# Reading a nanobody interface on a KTSC domain

## The target and its site

The target is a KTSC domain-containing protein from Actinomycetota; the sequence shown may be only one domain of it.

Target sequence: MIDVRMVPVASSNLAEVGYEGGNLYVRFRSGGLYVYSGVPPATHAALMGAASKGSYLHRFVKLFHPCRRVG

The binder is a nanobody, a single antibody domain that reaches its target mainly through three loops, CDR1, CDR2 and CDR3.

Starting binder sequence: QVQLQESGGGLVQAGGSLRLSCAASGSIYPINLMGWYRQAPGKLRELVAAILIDGRIKYADSVKGRFTISRDNAKNTVYLQMNSLKAEDTAVYYCNAAIVIRGPIYEYWGQGTQVTVSS

Predicted starting complex, target first:
Amino acid sequence: MIDVRMVPVASSNLAEVGYEGGNLYVRFRSGGLYVYSGVPPATHAALMGAASKGSYLHRFVKLFHPCRRVG
Amino acid sequence: QVQLQESGGGLVQAGGSLRLSCAASGSIYPINLMGWYRQAPGKLRELVAAILIDGRIKYADSVKGRFTISRDNAKNTVYLQMNSLKAEDTAVYYCNAAIVIRGPIYEYWGQGTQVTVSS
Repeated sequence: MIDVRMVPVASSNLAEVGYEGGNLYVRFRSGGLYVYSGVPPATHAALMGAASKGSYLHRFVKLFHPCRRVG
Repeated sequence: QVQLQESGGGLVQAGGSLRLSCAASGSIYPINLMGWYRQAPGKLRELVAAILIDGRIKYADSVKGRFTISRDNAKNTVYLQMNSLKAEDTAVYYCNAAIVIRGPIYEYWGQGTQVTVSS
């Protein structure tokens, strides 16, 4: 069980997003839960404000940050 | 309208070096992401290196240790120093930029510059 607050988001690909201590948690509508490490707070804020959160994640998070599946 | 202009490509012997430059013009907004992709004949375009305005960098595994990306934010220019070149590095190299303007992401591509590494 993840002990991080997950916030539902309006996105065709993402269901929920959480953030704590540089770790960005993303639950996809396809069912996977992933964590991206080393994500600056400003990048999390920009993701939450993005017009397309899936595109933002792809271009500005996934490329630059290691990720692992955690659920 | 942002425009990207690549320079620095050419013919070089294996083991040699080239430095690519890409200048962005026409933007009043900070350019969040700049980078280089390449495409060899018959292959899909692939990432070479990318750099965010805050200095975060990604390299393709095939170029790590040989290529160095850097940027000059005052000039809106990205550089790719390519050392220890191999025949496998032969491709057209494309400059890429992305700008986030109040949510939407705008993407731009250069025309490409040929890099040919002779054996």

Residues are numbered sequentially along each chain, not by an antibody scheme. Every structure and every binding outcome below is computed, not measured, so read each as a prediction.

The target's site centers on helix residues R59, F60, L63 and F64, an oily surface with one positive charge. Around it lie T43, G49, S55 and Y56, also in helices, and the loop residues P40, A50, A51, S52 and H65.

In the starting model, the binder's N32 and L33 (CDR1), L52 (CDR2), and V100 and I105 (CDR3) all touch the target's F60. The binder's A50, L52 and K58 (CDR2) meet the target's F64, and framework L47 meets its L63. At one edge, the binder's R56 (CDR2) rests on the target's P40 and hydrogen-bonds to its T43 and H65. In CDR3, N96 hydrogen-bonds to the target's R59, E107 forms a salt bridge with that same arginine, and P104 touches the target's A51.

Each round changes the template, meaning the best design so far. Try answering before reading on.

## CDR1 beside F60 and F64

Round 1. Does N32L make this binder stickier to the target?

Prediction: No, less sticky. The template stays as it was. In CDR1, N32 already rests against the target's F60, and L32 still does. Elsewhere, the binder's A98 gains contact with F60, while I105 loses its contact with the target's Y56. That loss may contribute, but the contacts don't fully explain the drop.

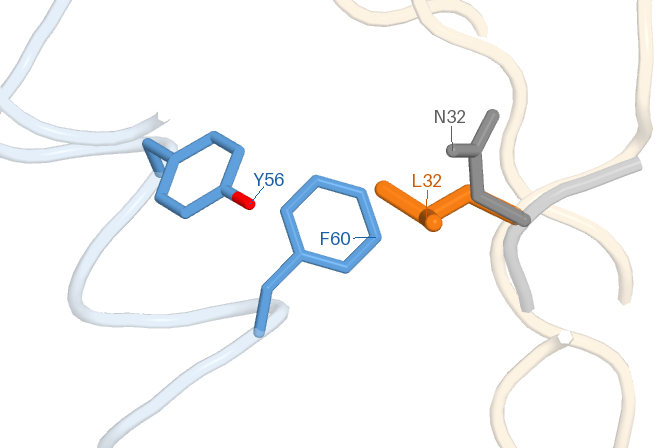
Close-up of N32L near the target's Y56 and F60, with the old side chain gray, the new one orange and the target's residues blue. Dashes in these pictures mark polar contacts in a single prediction; the text follows the consensus of the predictions, so the two can differ.

Round 2. Should I prioritize L33S/A50V when choosing which binders to make?

Prediction: No, deprioritize it; binding falls, and the template is kept. L33 in CDR1 covers the target's F60 and F64, and the binder's A50 in CDR2 also touches F64. The variant's pose is too uncertain to read new contacts from. Small, polar serine probably suits two phenylalanines less well than leucine, but the pair doesn't show which mutation matters.

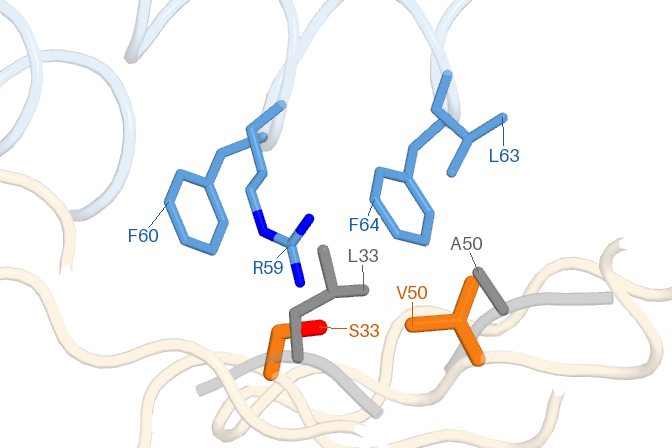
Close-up of L33S/A50V, with the target's R59, F60, L63 and F64 drawn.

## CDR2 and CDR3 around L63 and R59

Round 3. Does K58Y/G103V confer improved recognition of the target?

Prediction: No, recognition worsens, and by a large margin. The template doesn't change. K58 in CDR2 lies along the target's L63 and F64, while G103 in CDR3 sits close to its G49, A50 and A51. The model can't place the variant reliably. One possible cause is valine's added bulk where glycine had none, though K58Y could be equally responsible.

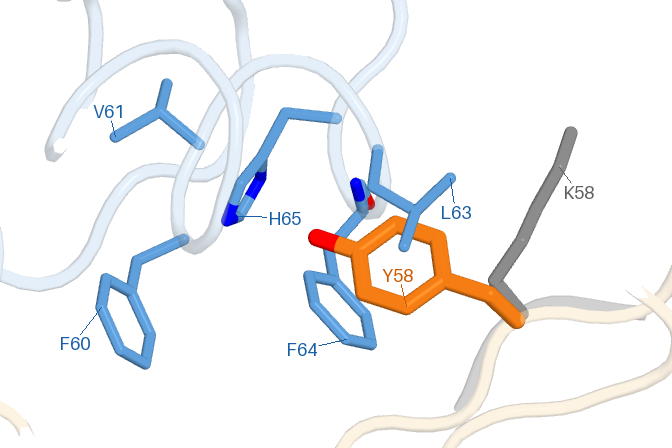
Close-up of K58Y, laid onto the template's pose, with the target's F60, V61, L63, F64 and H65 drawn.

Round 4. I'm curious, and would appreciate your insight, about whether A98L leaves the target bound more firmly than the template does.

Prediction: Yes, much more firmly, so A98L joins the template. In CDR3, A98 only grazes the target's R59 and F60; L98 makes full contact with both. The larger oily side chain likely covers more of F60 and of the carbon chain of R59. The binder's N96 loses its hydrogen bond to R59, a cost the gain evidently outweighs in the model.

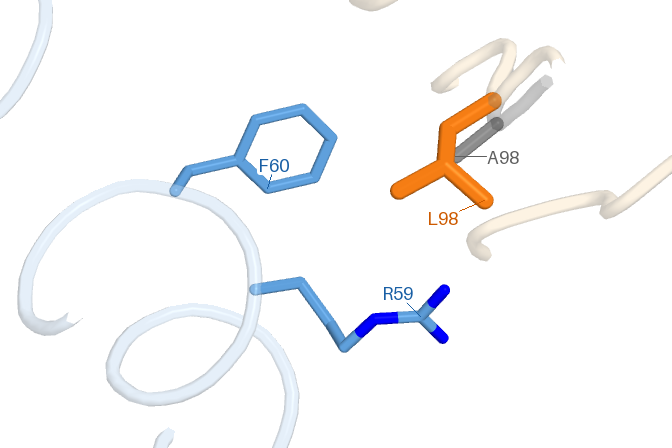
Close-up of A98L beside the target's R59 and F60.

Round 5. True or false: I28T/K58R strengthens binding to the target.

Prediction: False; binding is essentially unchanged, and neither mutation is carried forward. Residue 28 in CDR1 has no lasting contact with the target as isoleucine or as threonine. In CDR2, R58 keeps K58's contacts with the target's L63 and F64, and its side chain adds a hydrogen bond to the backbone of L63. Since both residues are long and positively charged, the swap is a conservative one.

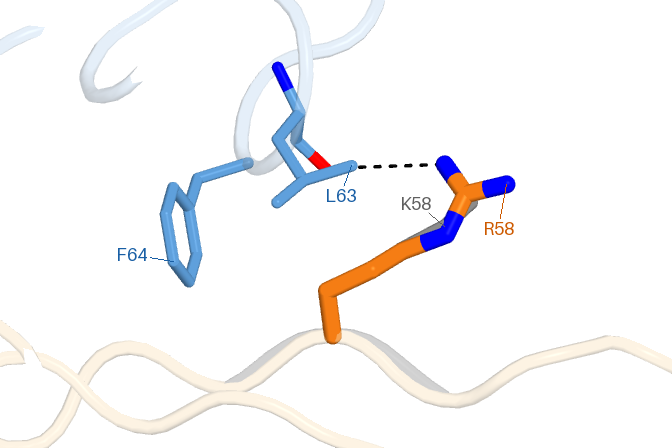
Close-up of K58R, with the target's L63 and F64 drawn.

## CDR2 at the P40 edge, and its neighbors

Round 6. Tag the I51Y/R56I variant with one of: better, worse, tie.

Prediction: Worse, by a wide margin; the template holds. Both positions are in CDR2. I51 has no steady partner on the target, whereas R56 rests on P40 and hydrogen-bonds to T43 and H65. No dependable pose emerges for the variant. Isoleucine's side chain can't form hydrogen bonds, which probably hurts here, but I51Y may share the blame.

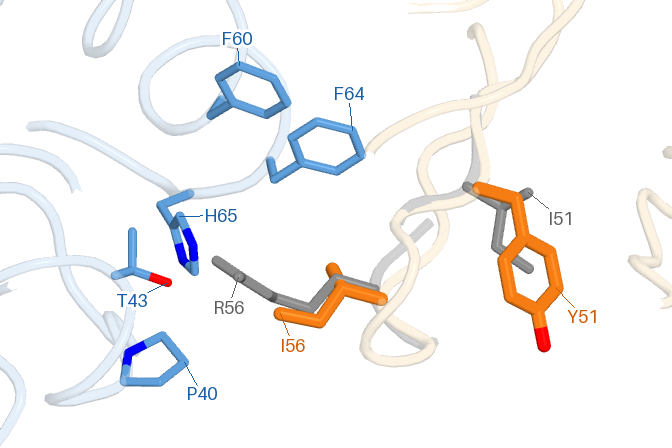
Close-up of R56I and I51Y, with the target's P40, T43, F60, F64 and H65 drawn.

Round 7. Does L33W/K58V make this binder stickier to the target?

Prediction: No, far less sticky, and the template remains. L33 touches the target's F60 and F64; K58 touches its L63 and F64. The variant's own contacts can't be read with confidence. Short valine likely can't reach as far along L63 and F64 as lysine does, while tryptophan may be too bulky for L33's place. The pair leaves the two explanations tangled.

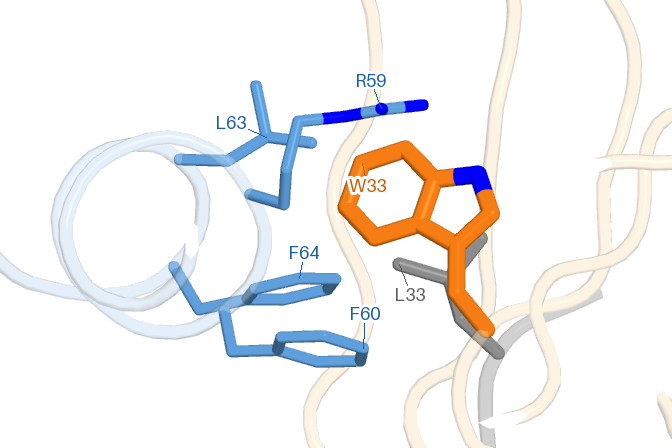
Close-up of L33W, laid onto the template's pose, with the target's R59, F60, L63 and F64 drawn.

Round 8. Should I prioritize L33I/R56S when choosing which binders to make?

Prediction: No, deprioritize it; binding falls steeply. The template is retained. L33 meets the target's F60 and F64, and R56 holds its P40, T43 and H65. The modeled placement is again unreliable. Serine is polar but short and uncharged, so it probably can't replace arginine's reach. The effect of L33I can't be separated out.

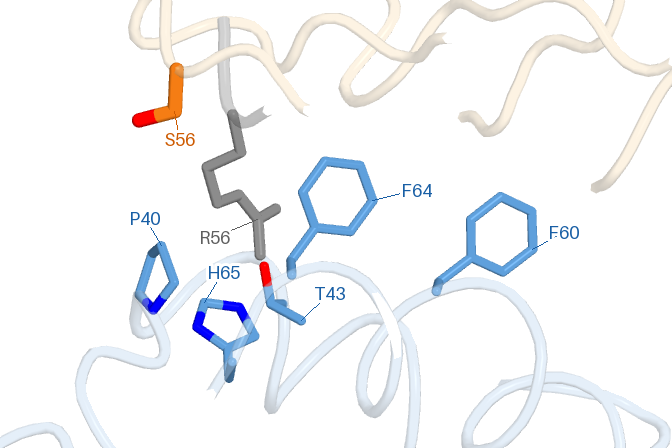
Close-up of R56S, with the target's P40, T43, F60, F64 and H65 drawn.

Round 9. Does L52R/G103Q confer improved recognition of the target?

Prediction: No, recognition worsens greatly, so the template stands. In CDR2, L52 lies against the target's F60 and F64; in CDR3, G103 sits near its G49, A50 and A51. There is no trustworthy pose for the pair. Placing a positive charge among phenylalanines is a plausible problem, but glutamine's extra size at 103 could matter too.

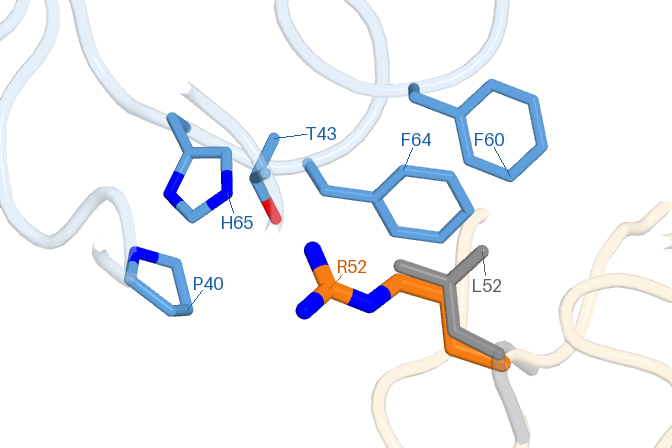
Close-up of L52R, with the target's P40, T43, F60, F64 and H65 drawn.

Round 10. Does K58R, on its own this time, leave the target bound more firmly than the template does? I'd welcome your insight.

Prediction: No, just as firmly, and the template keeps K58. R58 still contacts the target's L63 and F64, and its side chain again hydrogen-bonds to the backbone of L63. That extra bond brings no visible gain in the prediction, perhaps because lysine already supplies the length and charge this spot uses.

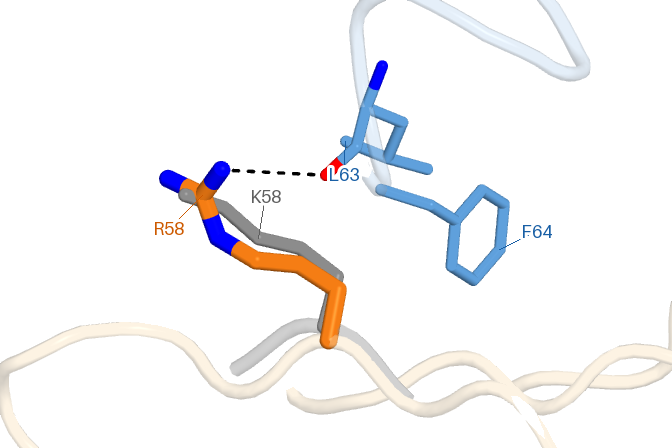
Close-up of K58R by itself, with the target's L63 and F64 drawn.

Round 11. True or false: R56L/E107W strengthens binding to the target.

Prediction: False; binding gets much weaker, and the template is unchanged. R56 contacts the target's P40, T43 and H65, while E107 in CDR3 forms a salt bridge with its R59. The variant has no pose firm enough to interpret. Both mutations remove a charge, and neutral tryptophan can't form a salt bridge with R59. Their separate costs are unknown.

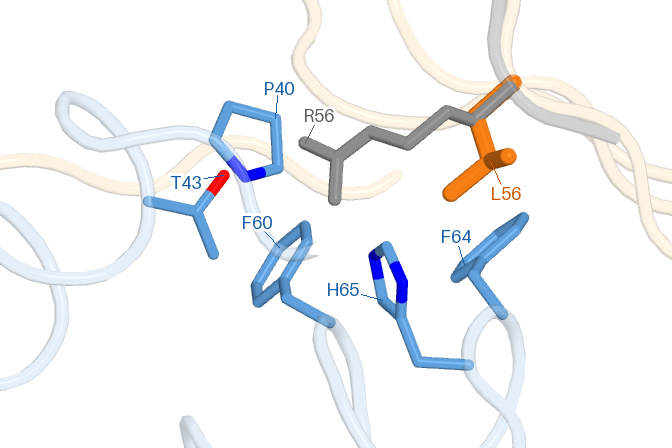
Close-up of R56L, laid onto the template's pose, with the target's P40, T43, F60, F64 and H65 drawn.

## CDR3 near A51, and CDR2 again

Round 12. Tag the K58R/P104V variant with one of: better, worse, tie.

Prediction: Better. Both mutations enter the template. R58 touches the target's L63 and F64 and hydrogen-bonds to the backbone of L63, as before. In CDR3, P104 rests on the target's A51, but V104 only grazes it. K58R alone was a tie, so the gain depends on P104V, either by itself or combined with R58. The contacts don't explain why.

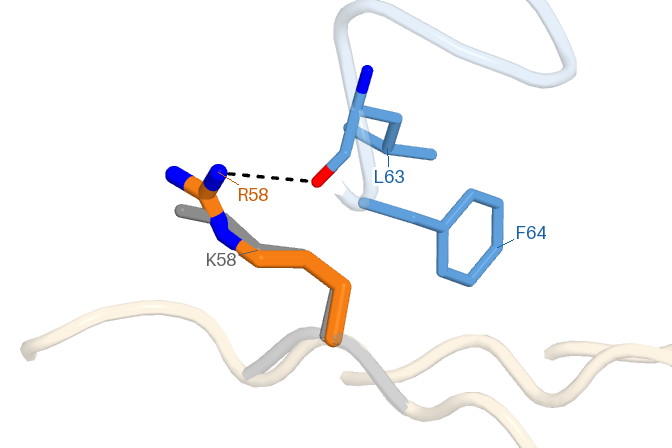
Close-up of K58R in the K58R/P104V variant, with the target's L63 and F64 drawn.

Round 13. Does D54F make this binder stickier to the target?

Prediction: No, less sticky; the template stays put. D54 in CDR2 just brushes the target's P40, and F54 finds no lasting partner. Nearby, the binder's R56 shifts: it loses P40 and its hydrogen bonds to T43 and H65, and instead contacts F64 and H65 and hydrogen-bonds to the backbone of G38. Losing R56's original bonds is a likely part of the cost.

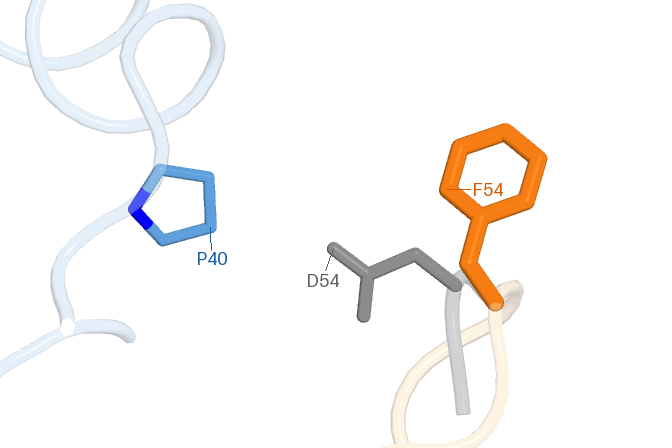
Close-up of D54F beside the target's P40.

Round 14. Should I prioritize R56L/E107D when choosing which binders to make?

Prediction: No, deprioritize it; binding falls heavily, and the template is kept. L56 touches the target's F64 but loses P40, T43 and H65. D107 retains the salt bridge with the target's R59, and the binder's I105 gains contact with R59. With that salt bridge intact, the missing arginine at 56 is the likelier culprit, though the pair can't prove it.

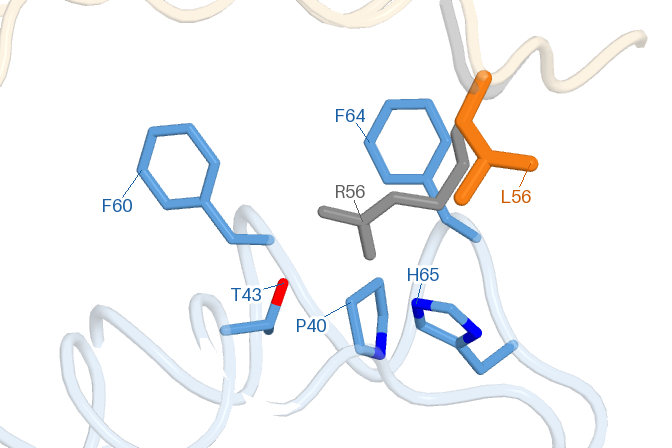
Close-up of R56L, with the target's P40, T43, F60, F64 and H65 drawn.

Round 15. Does G103D confer improved recognition of the target?

Prediction: No, recognition worsens, and G103 stays in the template. In CDR3, G103 shares a backbone-to-backbone hydrogen bond with the target's A51. D103 keeps it and adds contacts with the target's G49 and A50. More contact doesn't help here, perhaps because a charged side chain is poorly matched to such small, nonpolar neighbors.

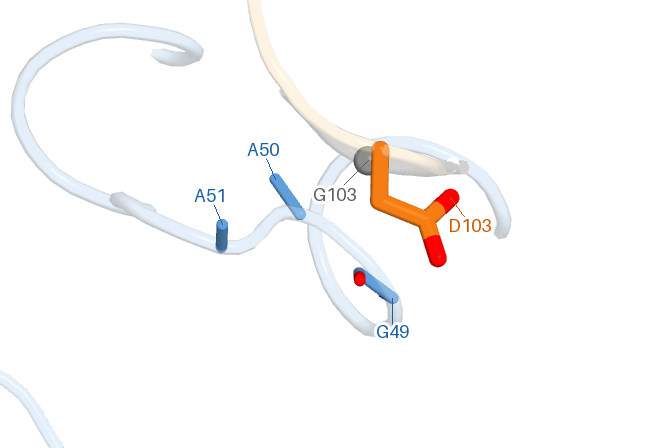
Close-up of G103D, with the target's G49, A50 and A51 drawn.

Round 16. I'm curious whether R56I/L98P leaves the target bound more firmly than the template does. What would you expect?

Prediction: No, far less firmly, so the template holds. I56 touches the target's P40 and F64 but loses the hydrogen bonds to T43 and H65. P98 still touches R59 and F60. The binder's V100 gains Y56, while its L52 loses F60. The lost hydrogen bonds probably matter, but L98P may add to the damage.

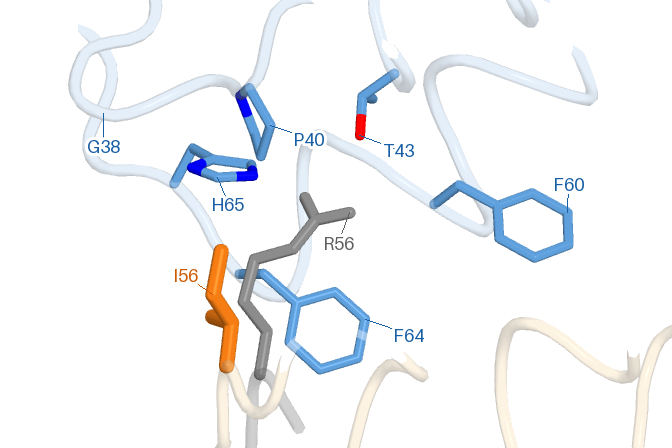
Close-up of R56I, with the target's G38, P40, T43, F60, F64 and H65 drawn.

Round 17. True or false: R58K/L98A strengthens binding to the target.

Prediction: False; binding gets weaker, and the template is unchanged. K58 still touches the target's L63 and F64 but loses the hydrogen bond to the backbone of L63. A98 barely reaches R59 and F60, although the binder's N96 regains its hydrogen bond to R59. The smaller side chain at 98 likely matters, in line with the earlier gain from A98L, but the pair doesn't isolate it.

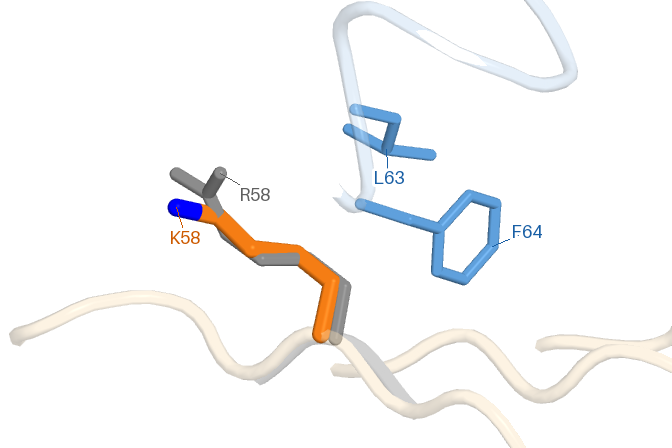
Close-up of R58K, with the target's L63 and F64 drawn.

Round 18. Tag the I57V/L98I variant with one of: better, worse, tie.

Prediction: Worse. The template remains. In CDR2, residue 57 only skims the target's F64 both before and after. In CDR3, I98 touches R59 and F60 just as L98 does. The listed contacts are the same, so they don't explain the drop or say which mutation causes it.

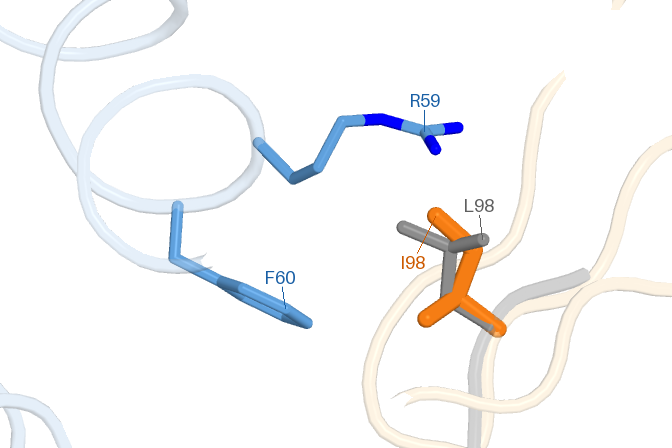
Close-up of L98I beside the target's R59 and F60.

Round 19. Does L33F make this binder stickier to the target?

Prediction: No, about equally sticky, and L33 stays in the template. F33 keeps the contacts with the target's F60 and F64 and adds one with its L63. Phenylalanine is oily like leucine, which may be why the swap is tolerated; the extra contact brings no predicted benefit.

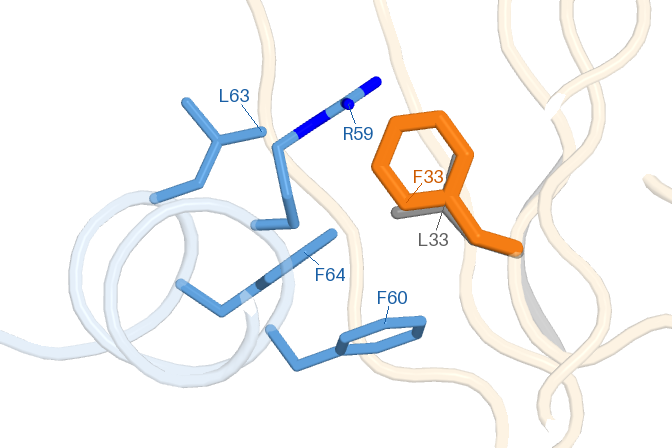
Close-up of L33F, with the target's R59, F60, L63 and F64 drawn.

## The assembled design

The overall best carries K58R, A98L and P104V, and is predicted to bind far better than the starting binder.

Final binder sequence: QVQLQESGGGLVQAGGSLRLSCAASGSIYPINLMGWYRQAPGKLRELVAAILIDGRIRYADSVKGRFTISRDNAKNTVYLQMNSLKAEDTAVYYCNALIVIRGVIYEYWGQGTQVTVSS

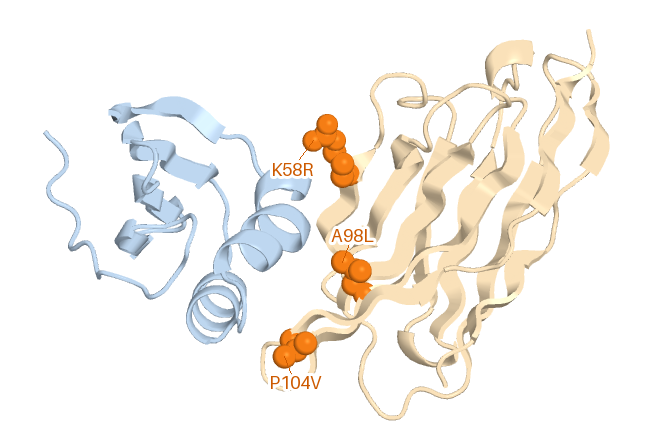
The whole final complex, with the target pale blue, the binder pale orange and the side chains that differ from the start shown as orange spheres.

## What this target wants from a binder

The predictions favor an oily surface over the target's F60 and F64, held in place by a few polar contacts at its edges.

At binder position 98, they favor leucine over alanine, the clearest single gain. Isoleucine and proline appear only in weaker pairs. At 33, leucine and phenylalanine do equally well; serine, tryptophan and isoleucine appear only in losing pairs. Keep N32, since leucine there is predicted to be worse, and be wary of a charge at L52, though L52R was tried only alongside G103Q.

At 56, keep arginine for the target's P40, T43 and H65. Every variant replacing it is predicted to be far worse, although each carries a second mutation. At 58, use a long, positively charged side chain: lysine and arginine tie, while tyrosine and valine appear only in pairs that fare far worse.

Keep E107 opposite the target's R59. Its replacements were tried only together with R56L, so their own cost is unknown. Keep G103 small: aspartate alone is predicted to weaken binding, and valine and glutamine appear in pairs that do much worse. Avoid phenylalanine at 54. Valine at 104 is worth keeping with R58, even though its contacts don't show why.

The broader lesson is that more contacts don't guarantee stronger predicted binding. The side chain also has to suit its neighbors.